# Side-chain replacements in a nanobody against a PTS EIIA type-4 domain

The starting design is a nanobody (VHH) modelled against a largely helical surface of a PTS EIIA type-4 domain-containing protein from Olsenella. All structures, and every verdict on whether binding rises, falls or holds, are computed rather than measured.

Target sequence: MQLILASHGPLAEAFLQSAELITGMRPSSCHVLTMAMETSQEEVVRELDELFSHFALDEDVLALTDVFGGSITNILVEYSVEHPMRIVAGASFPMVLEALLSMPSKCTDGFVDGLMKVGRDGVVDVRRRITELGGEGEI

Starting nanobody: QVQLVESGGGLVQPGGSLRLSCAASRSLSSVFRMGWYRQAPGKERESVASHNNNGGPNYADSVKGRFTISRDNAKNTVYLQMNSLKPEDTAVYYCTTIDFAELRLSWGQGTQVTVSS

The two are predicted to dock like this:
Amino acid sequence: MQLILASHGPLAEAFLQSAELITGMRPSSCHVLTMAMETSQEEVVRELDELFSHFALDEDVLALTDVFGGSITNILVEYSVEHPMRIVAGASFPMVLEALLSMPSKCTDGFVDGLMKVGRDGVVDVRRRITELGGEGEI
Amino acid sequence: QVQLVESGGGLVQPGGSLRLSCAASRSLSSVFRMGWYRQAPGKERESVASHNNNGGPNYADSVKGRFTISRDNAKNTVYLQMNSLKPEDTAVYYCTTIDFAELRLSWGQGTQVTVSS
């Protein structure tokens, strides 16, 4: 399968660089799509056309995006009408890290559900978590 | 840095079972993620099973229902229970961890699993 990390500004690239620092991995199947202030929708679509031209015809594609309803997410949704891909918005660093480390050959519902669970469960009130573990109110 | 040492590999007949062990040099209680990878000759390394502390276990489709990842914190050991083994499961199996202290992926040396009649 192929993975696209998409964001407004440098977030997707920063996620990939940070994951590479931890894992030593930068898979050729992982791609970054950035929409800067001056980036047009047409430029994003051209970049998507270039990426998809290299993918196998029946290859599964997953996009992890920054925000639901954001411009880059909406462009990907529109693009997916004729180029099937799964799209998960609201990506966090734990989700990106898990996707890179456990990326399967097929993008199943089970894989997507697992990533979403990592994202939800990775948001932690650290003060509350430490209080539950050790009985202290502060670190 | 954490050291990981795999054991429990070997030769087994199709349909057989093995349990791989991965001994860690420090407490697993601070481990953020643990996993098993495998690499067959001439193939890329692939993820087989993982357990994310926040997301629970995940398995490759090819092993789902046959393999189980687990751990014993008292022994600082990660396990991979492999049931209903197939010739396609023949590979070197590697244990991995990421802990909260280092946030760095650590690899074991690997253990050979051969499924053959």
């Amino acid at each position: 399968m192929q993975l696209i990390l998409a964001s407004h500004g440098p977030l997707a690239e920063a996620f990939l660089q940070s994951a590479e620092l931890i894992t030593g991995m930068r898979p050729s199947s992982c791609h970054v799509l950035t929409m800067a202030m001056e980036t047009s929708q047409e430029e994003v679509v051209r970049e998507l056309d270039e990426l998809f031209s290299h993918f196998a015809l029946d290859e599964d594609v997953l996009a992890l995006t920054d925000v639901f309803g954001g411009s880059i997410t909406n462009i990907l949704v529109e693009y997916s009408v004729e180029h099937p891909m799964r799209i998960v918005a609201g990506a966090s660093f734990p989700m990106v890290l898990e996707a890179l480390l456990s990326m399967p050959s097929k993008c199943t519902d089970g894989f997507v559900d697992g990533l979403m669970k990592v994202g939800r469960d990775g948001v932690v009130d650290v003060r509350r978590r430490i209080t539950e573990l050790g009985g202290e109110g502060e670190i | 840095q954490v050291q990981l040492v795999e054991s429990g590999g070997g030769l087994v007949q199709p349909g057989g079972s093995l349990r791989l062990s991965c001994a860690a040099s420090r407490s697993l209680s601070s481990v953020f993620r643990m996993g098993w990878y495998r690499q067959a000759p001439g193939k890329e390394r692939e993820s087989v099973a993982s357990h994310n502390n926040n997301g629970g276990p995940n398995y490759a489709d090819s092993v789902k229902g046959r393999f189980t990842i687990s751990r014993d914190n008292a022994k600082n050991t990660v396990y991979l229970q492999m049931n209903s083994l197939k010739p396609e499961d023949t590979a070197v199996y590697y244990c991995t961890t990421i802990d909260f202290a280092e946030l760095r992926l650590s690899w074991g040396q690997g253990t050979q699993v051969t499924v053959s009649s």

Numbering is sequential along each chain and follows no antibody scheme. The nanobody's R33, in CDR1, forms a salt bridge with target E98 and lies against target L101. In CDR2, S50 and N52 hydrogen-bond to the same glutamate, and N54 rests on target G122. In CDR3, I98 meets target I22, while L105 makes a backbone-to-backbone hydrogen bond with that residue and contacts target T23 and L101. From the framework, Y37 hydrogen-bonds to the backbone of target L101, S47 meets target S102, and D61 meets target T108.

## Variant 1: N53F

N53F is predicted to be beneficial and becomes the running best. The asparagine has no steady target contact, and the phenylalanine only grazes target I139. Next door, however, binder N54 trades its contact with target G122 for hydrogen bonds to target R129 and the D121 backbone. The gain may therefore be indirect, arising from how CDR2 settles.

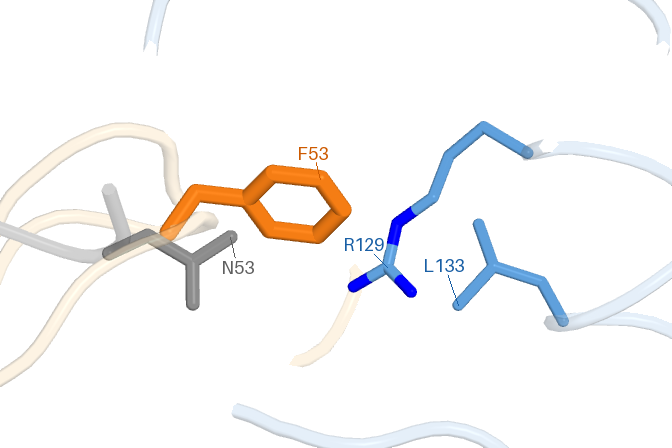
N53F near target R129 and L133, with the old side chain gray, the new one orange and target residues blue. The close-ups each come from a single predicted structure, whose polar contacts are dashed; some don't hold up in repeat predictions, and the text doesn't count them.

## Variant 2: F53L and L103V

With F53L and L103V, predicted affinity is lower than for the running best. L53 loses the faint touch on target I139. In CDR3, valine still reaches target I22, as leucine does. Both side chains shrink and may bury less surface, but their effects cannot be separated.

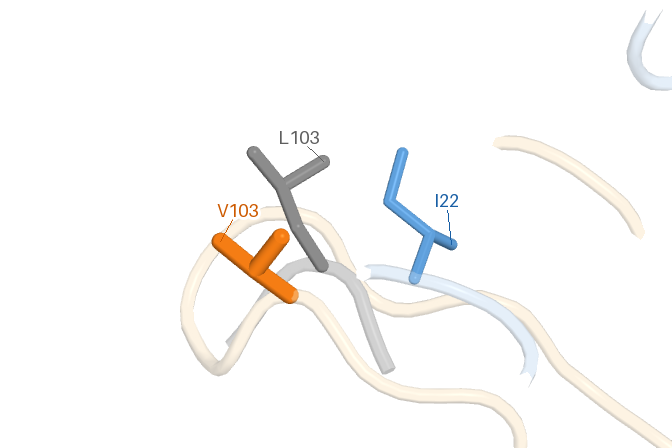
L103V beside target I22.

## Variant 3: F32Y and L103F

The variant carrying F32Y and L103F is expected to be a stronger binder, and both replacements join N53F in the running best. Y32 keeps an aromatic ring against target L97. F103 retains target I22 and also reaches L97, while binder R33 loses a hydrogen bond to target S102. A ring spanning these hydrophobic residues plausibly helps, although the tyrosine may contribute too.

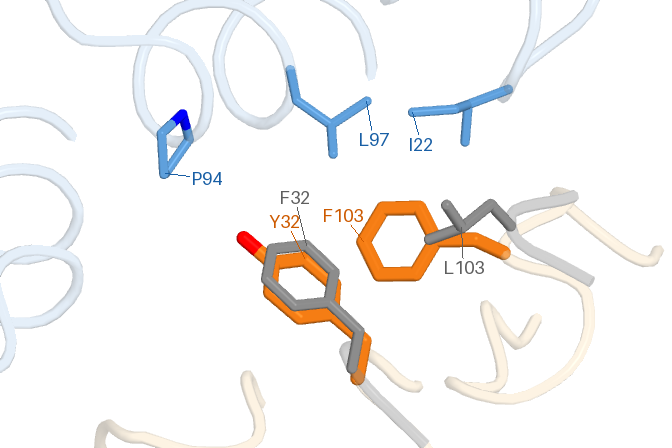
L103F and F32Y with target I22, P94 and L97.

## Variant 4: N54S and N58Y

Together, N54S and N58Y are predicted to be neutral, so the running best stands. The shorter serine gives up the hydrogen bonds to target D121 and R129, and binder N52 loses its bond to target E98. Where N58 only skims target G114, Y58 lies against target K117 and V118 and hydrogen-bonds to D121. Binder F100 also picks up target I22 and F93. Gains and losses may roughly cancel.

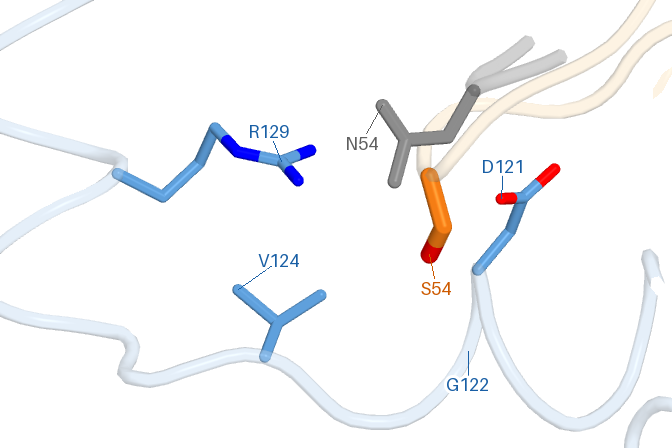
N54S among target D121, G122, V124 and R129.

## Variant 5: R33V and L105N

R33V with L105N is predicted to be strongly deleterious, and the pair is dropped. The complex cannot be modelled reliably, so only the old contacts offer clues. Valine cannot reproduce the salt bridge to target E98, and polar asparagine is probably a poor substitute for leucine against target T23 and L101.

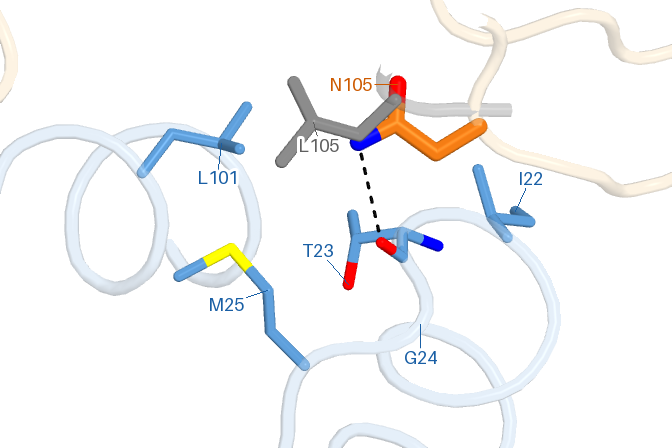
L105N with target I22, T23, G24, M25 and L101.

## Variant 6: G55R and F103H

Predicted affinity is much lower with G55R and F103H, and neither is kept. R55 rests against target D121, which glycine hardly reaches, and binder F100 gains target I22. H103, however, only brushes target L21 and I22 and loses L97. The more polar ring may suit this hydrophobic patch badly, though replacing a loop glycine could also strain CDR2.

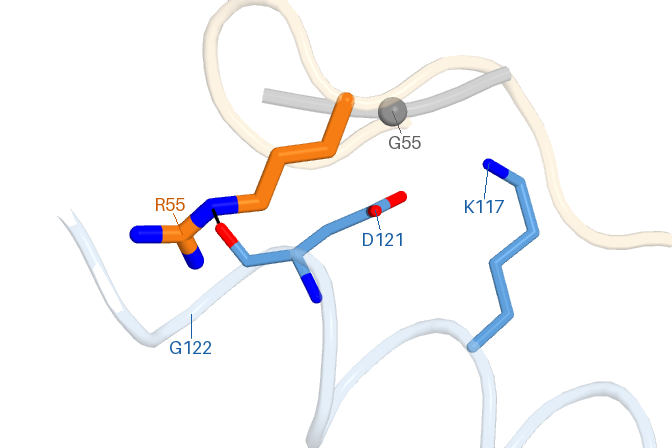
G55R near target K117, D121 and G122.

## Variant 7: Y32D and N54A

Y32D and N54A are expected to make a weaker binder, leaving the running best unchanged. Aspartate loses the ring's contact with target L97. Alanine sits against target K117, V118 and D121 but lacks the asparagine's hydrogen bonds. The nanobody also shifts: its N52 touches target E98 without hydrogen-bonding, and its F103 leaves target I22. Either replacement could be responsible.

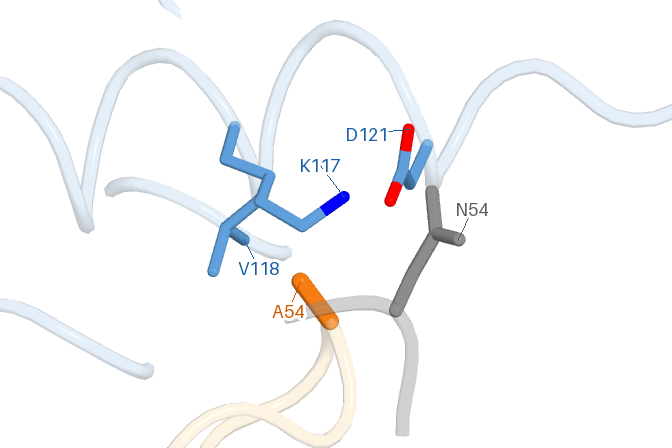
N54A with target K117, V118 and D121, the old binder superposed on the new pose.

## Variant 8: F103V

On its own, F103V is predicted to be deleterious, so F103 stays. Valine holds target I22 but no longer reaches L97, and a regained hydrogen bond from binder R33 to target S102 does not compensate. This supports the idea that position 103 needs enough hydrophobic bulk to span the patch.

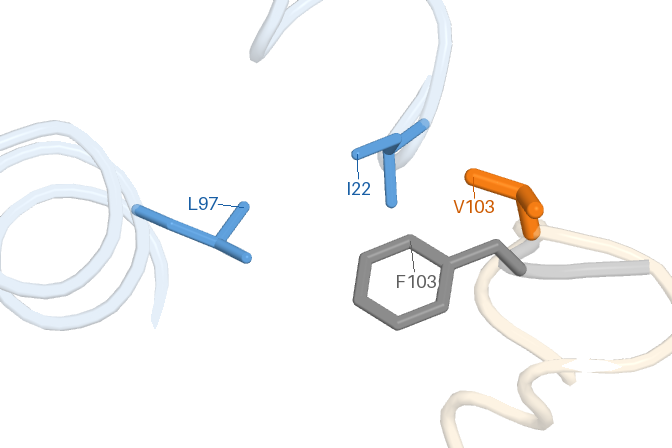
F103V beside target I22 and L97.

## Variant 9: Y32K and R33P

A far weaker binder is expected from Y32K and R33P, which are set aside. No dependable binding geometry emerges. Lysine puts a charge where a ring meets target L97, while proline removes the partner of target E98 and may distort the CDR1 backbone.

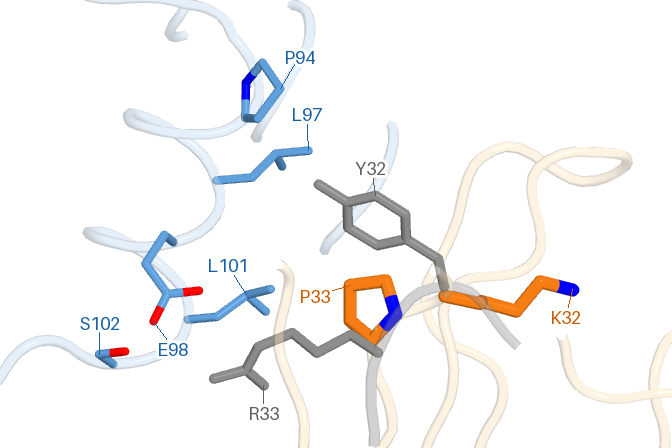
R33P and Y32K with target P94, L97, E98, L101 and S102.

## Variant 10: Y32M and N58T

With Y32M and N58T, predicted affinity falls far below that of the running best. Methionine makes only glancing contact with target L97, and threonine loses the asparagine's slight touch on target G114. A flat ring may cover the leucine better than a flexible chain, but these modest changes do not explain so large a drop.

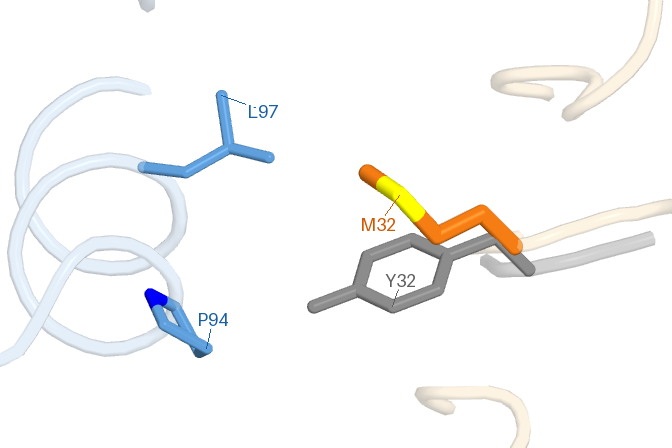
Y32M beside target P94 and L97.

## Variant 11: R33H

R33H lowers predicted affinity and is not carried forward. Histidine preserves the contact with target L101 but loses the salt bridge to E98. Binder N58 gains a hydrogen bond to that glutamate, and binder I98 settles against target L101. Neither appears to make up for the arginine's charge and reach.

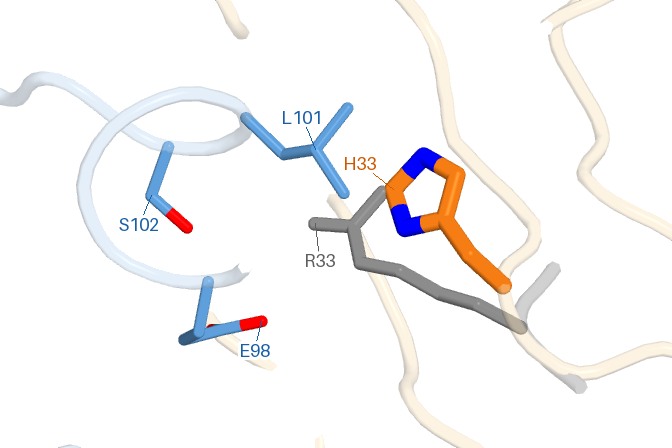
R33H facing target E98, L101 and S102.

## Variant 12: R33I and L105G

The combination of R33I and L105G is predicted to be severely deleterious and is discarded. The nanobody cannot be placed with confidence. Isoleucine offers target E98 no charge, and glycine has no side chain to lay against target T23 and L101. Its flexibility might also loosen the backbone pairing with target I22.

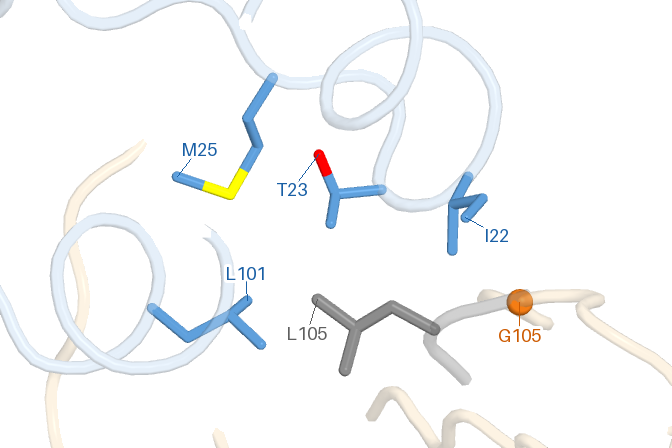
L105G with target I22, T23, M25 and L101.

## Variant 13: G56L and N58Y

Predicted affinity is higher with G56L and N58Y, and this variant becomes the running best. Leucine turns a marginal touch on target K117 into steady contact, plausibly along the lysine's hydrocarbon stem. Y58 leaves target G114 for S102 and F111, a different placement from that in variant 4. Binder F53 now lies against target V118, D121 and G122. Broader CDR2 packing probably explains the gain, though neither replacement can be credited alone.

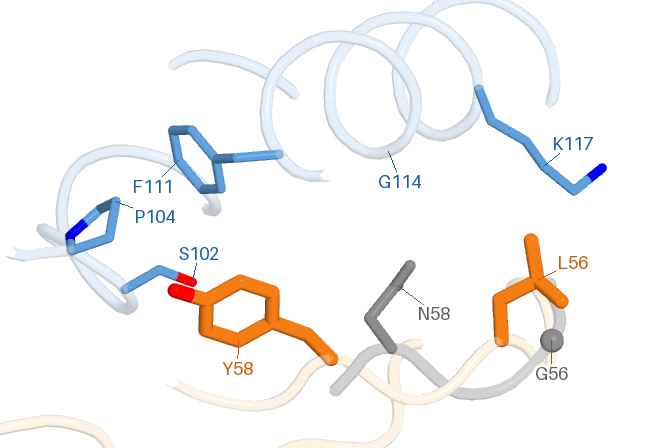
N58Y and G56L with target S102, P104, F111, G114 and K117.

## Variant 14: S50G

S50G is expected to give a much weaker binder, so serine is retained. In the running best, S50 only grazes target E98, and glycine makes no steady contact. Elsewhere, binder F53 exchanges target D121 and G122 for L97 and E98, while binder Y32 loses target L97. The serine may matter mainly by holding CDR2 in shape.

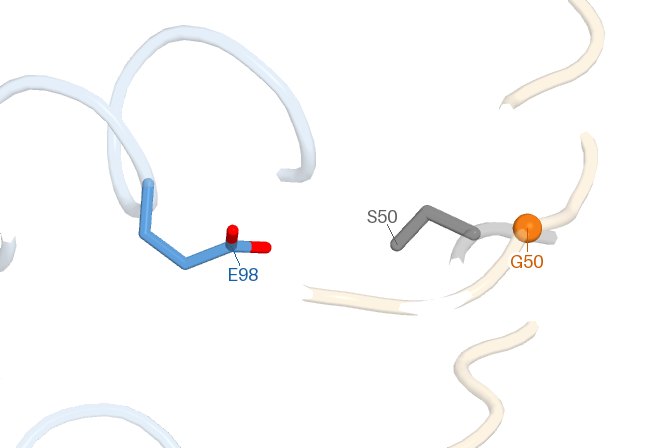
S50G near target E98.

## Variant 15: S50R and I98G

S50R and I98G are predicted to be highly deleterious, and the running best is unchanged. There is no trustworthy model of this complex. Beforehand, S50 lightly touches target E98, and binder I98 skims target I22 and L101. Arginine may be too bulky despite its complementary charge, or glycine may destabilize CDR3.

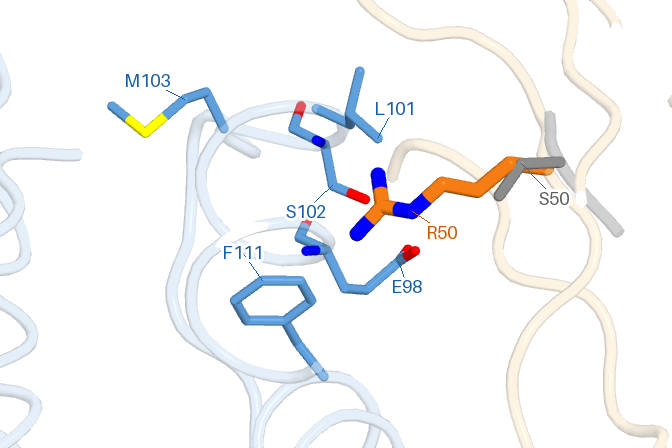
S50R superposed on the earlier design's pose, with target E98, L101, S102, M103 and F111.

## The final design

The best design overall is variant 13, carrying F32Y, N53F, G56L, N58Y and L103F. Its interface is modelled with confidence, and its predicted affinity is much higher than that of the starting design.

Final nanobody: QVQLVESGGGLVQPGGSLRLSCAASRSLSSVYRMGWYRQAPGKERESVASHNFNGLPYYADSVKGRFTISRDNAKNTVYLQMNSLKPEDTAVYYCTTIDFAEFRLSWGQGTQVTVSS

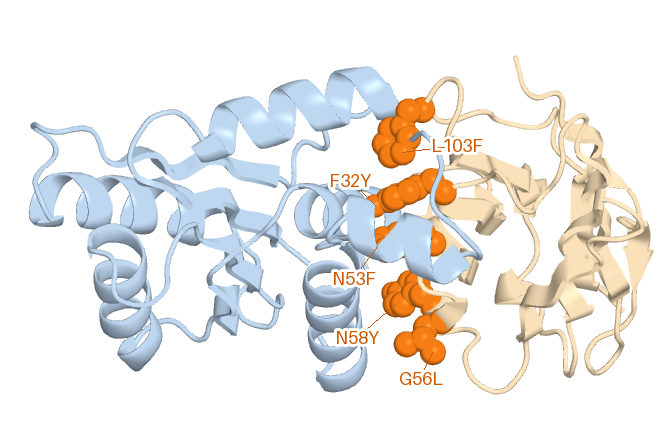
The final complex, with the target pale blue, the binder pale orange and side chains that differ from the start as orange spheres.

## What this target wants from a binder

The predictions favor a polar center flanked by hydrophobic contacts. At the center, target E98 is best served by a long, positive arginine at binder position 33, with N52 hydrogen-bonding and a small serine kept at 50.

On one flank, they favor phenylalanine at binder position 103, spanning target I22 and L97. An aromatic ring at 32 and leucine at 105 also look useful, although these are only tested in paired replacements. On the other, they favor bulky CDR2 side chains: F53 against target V118, D121 and G122, L56 against target K117, and Y58 against target S102 and F111.

The predictions argue against removing the salt bridge, shrinking binder residue 103 or placing glycine at 50. With less certainty, they also disfavor nonaromatic residues at 32, arginine at 50, and polar or minimal side chains at 103 and 105.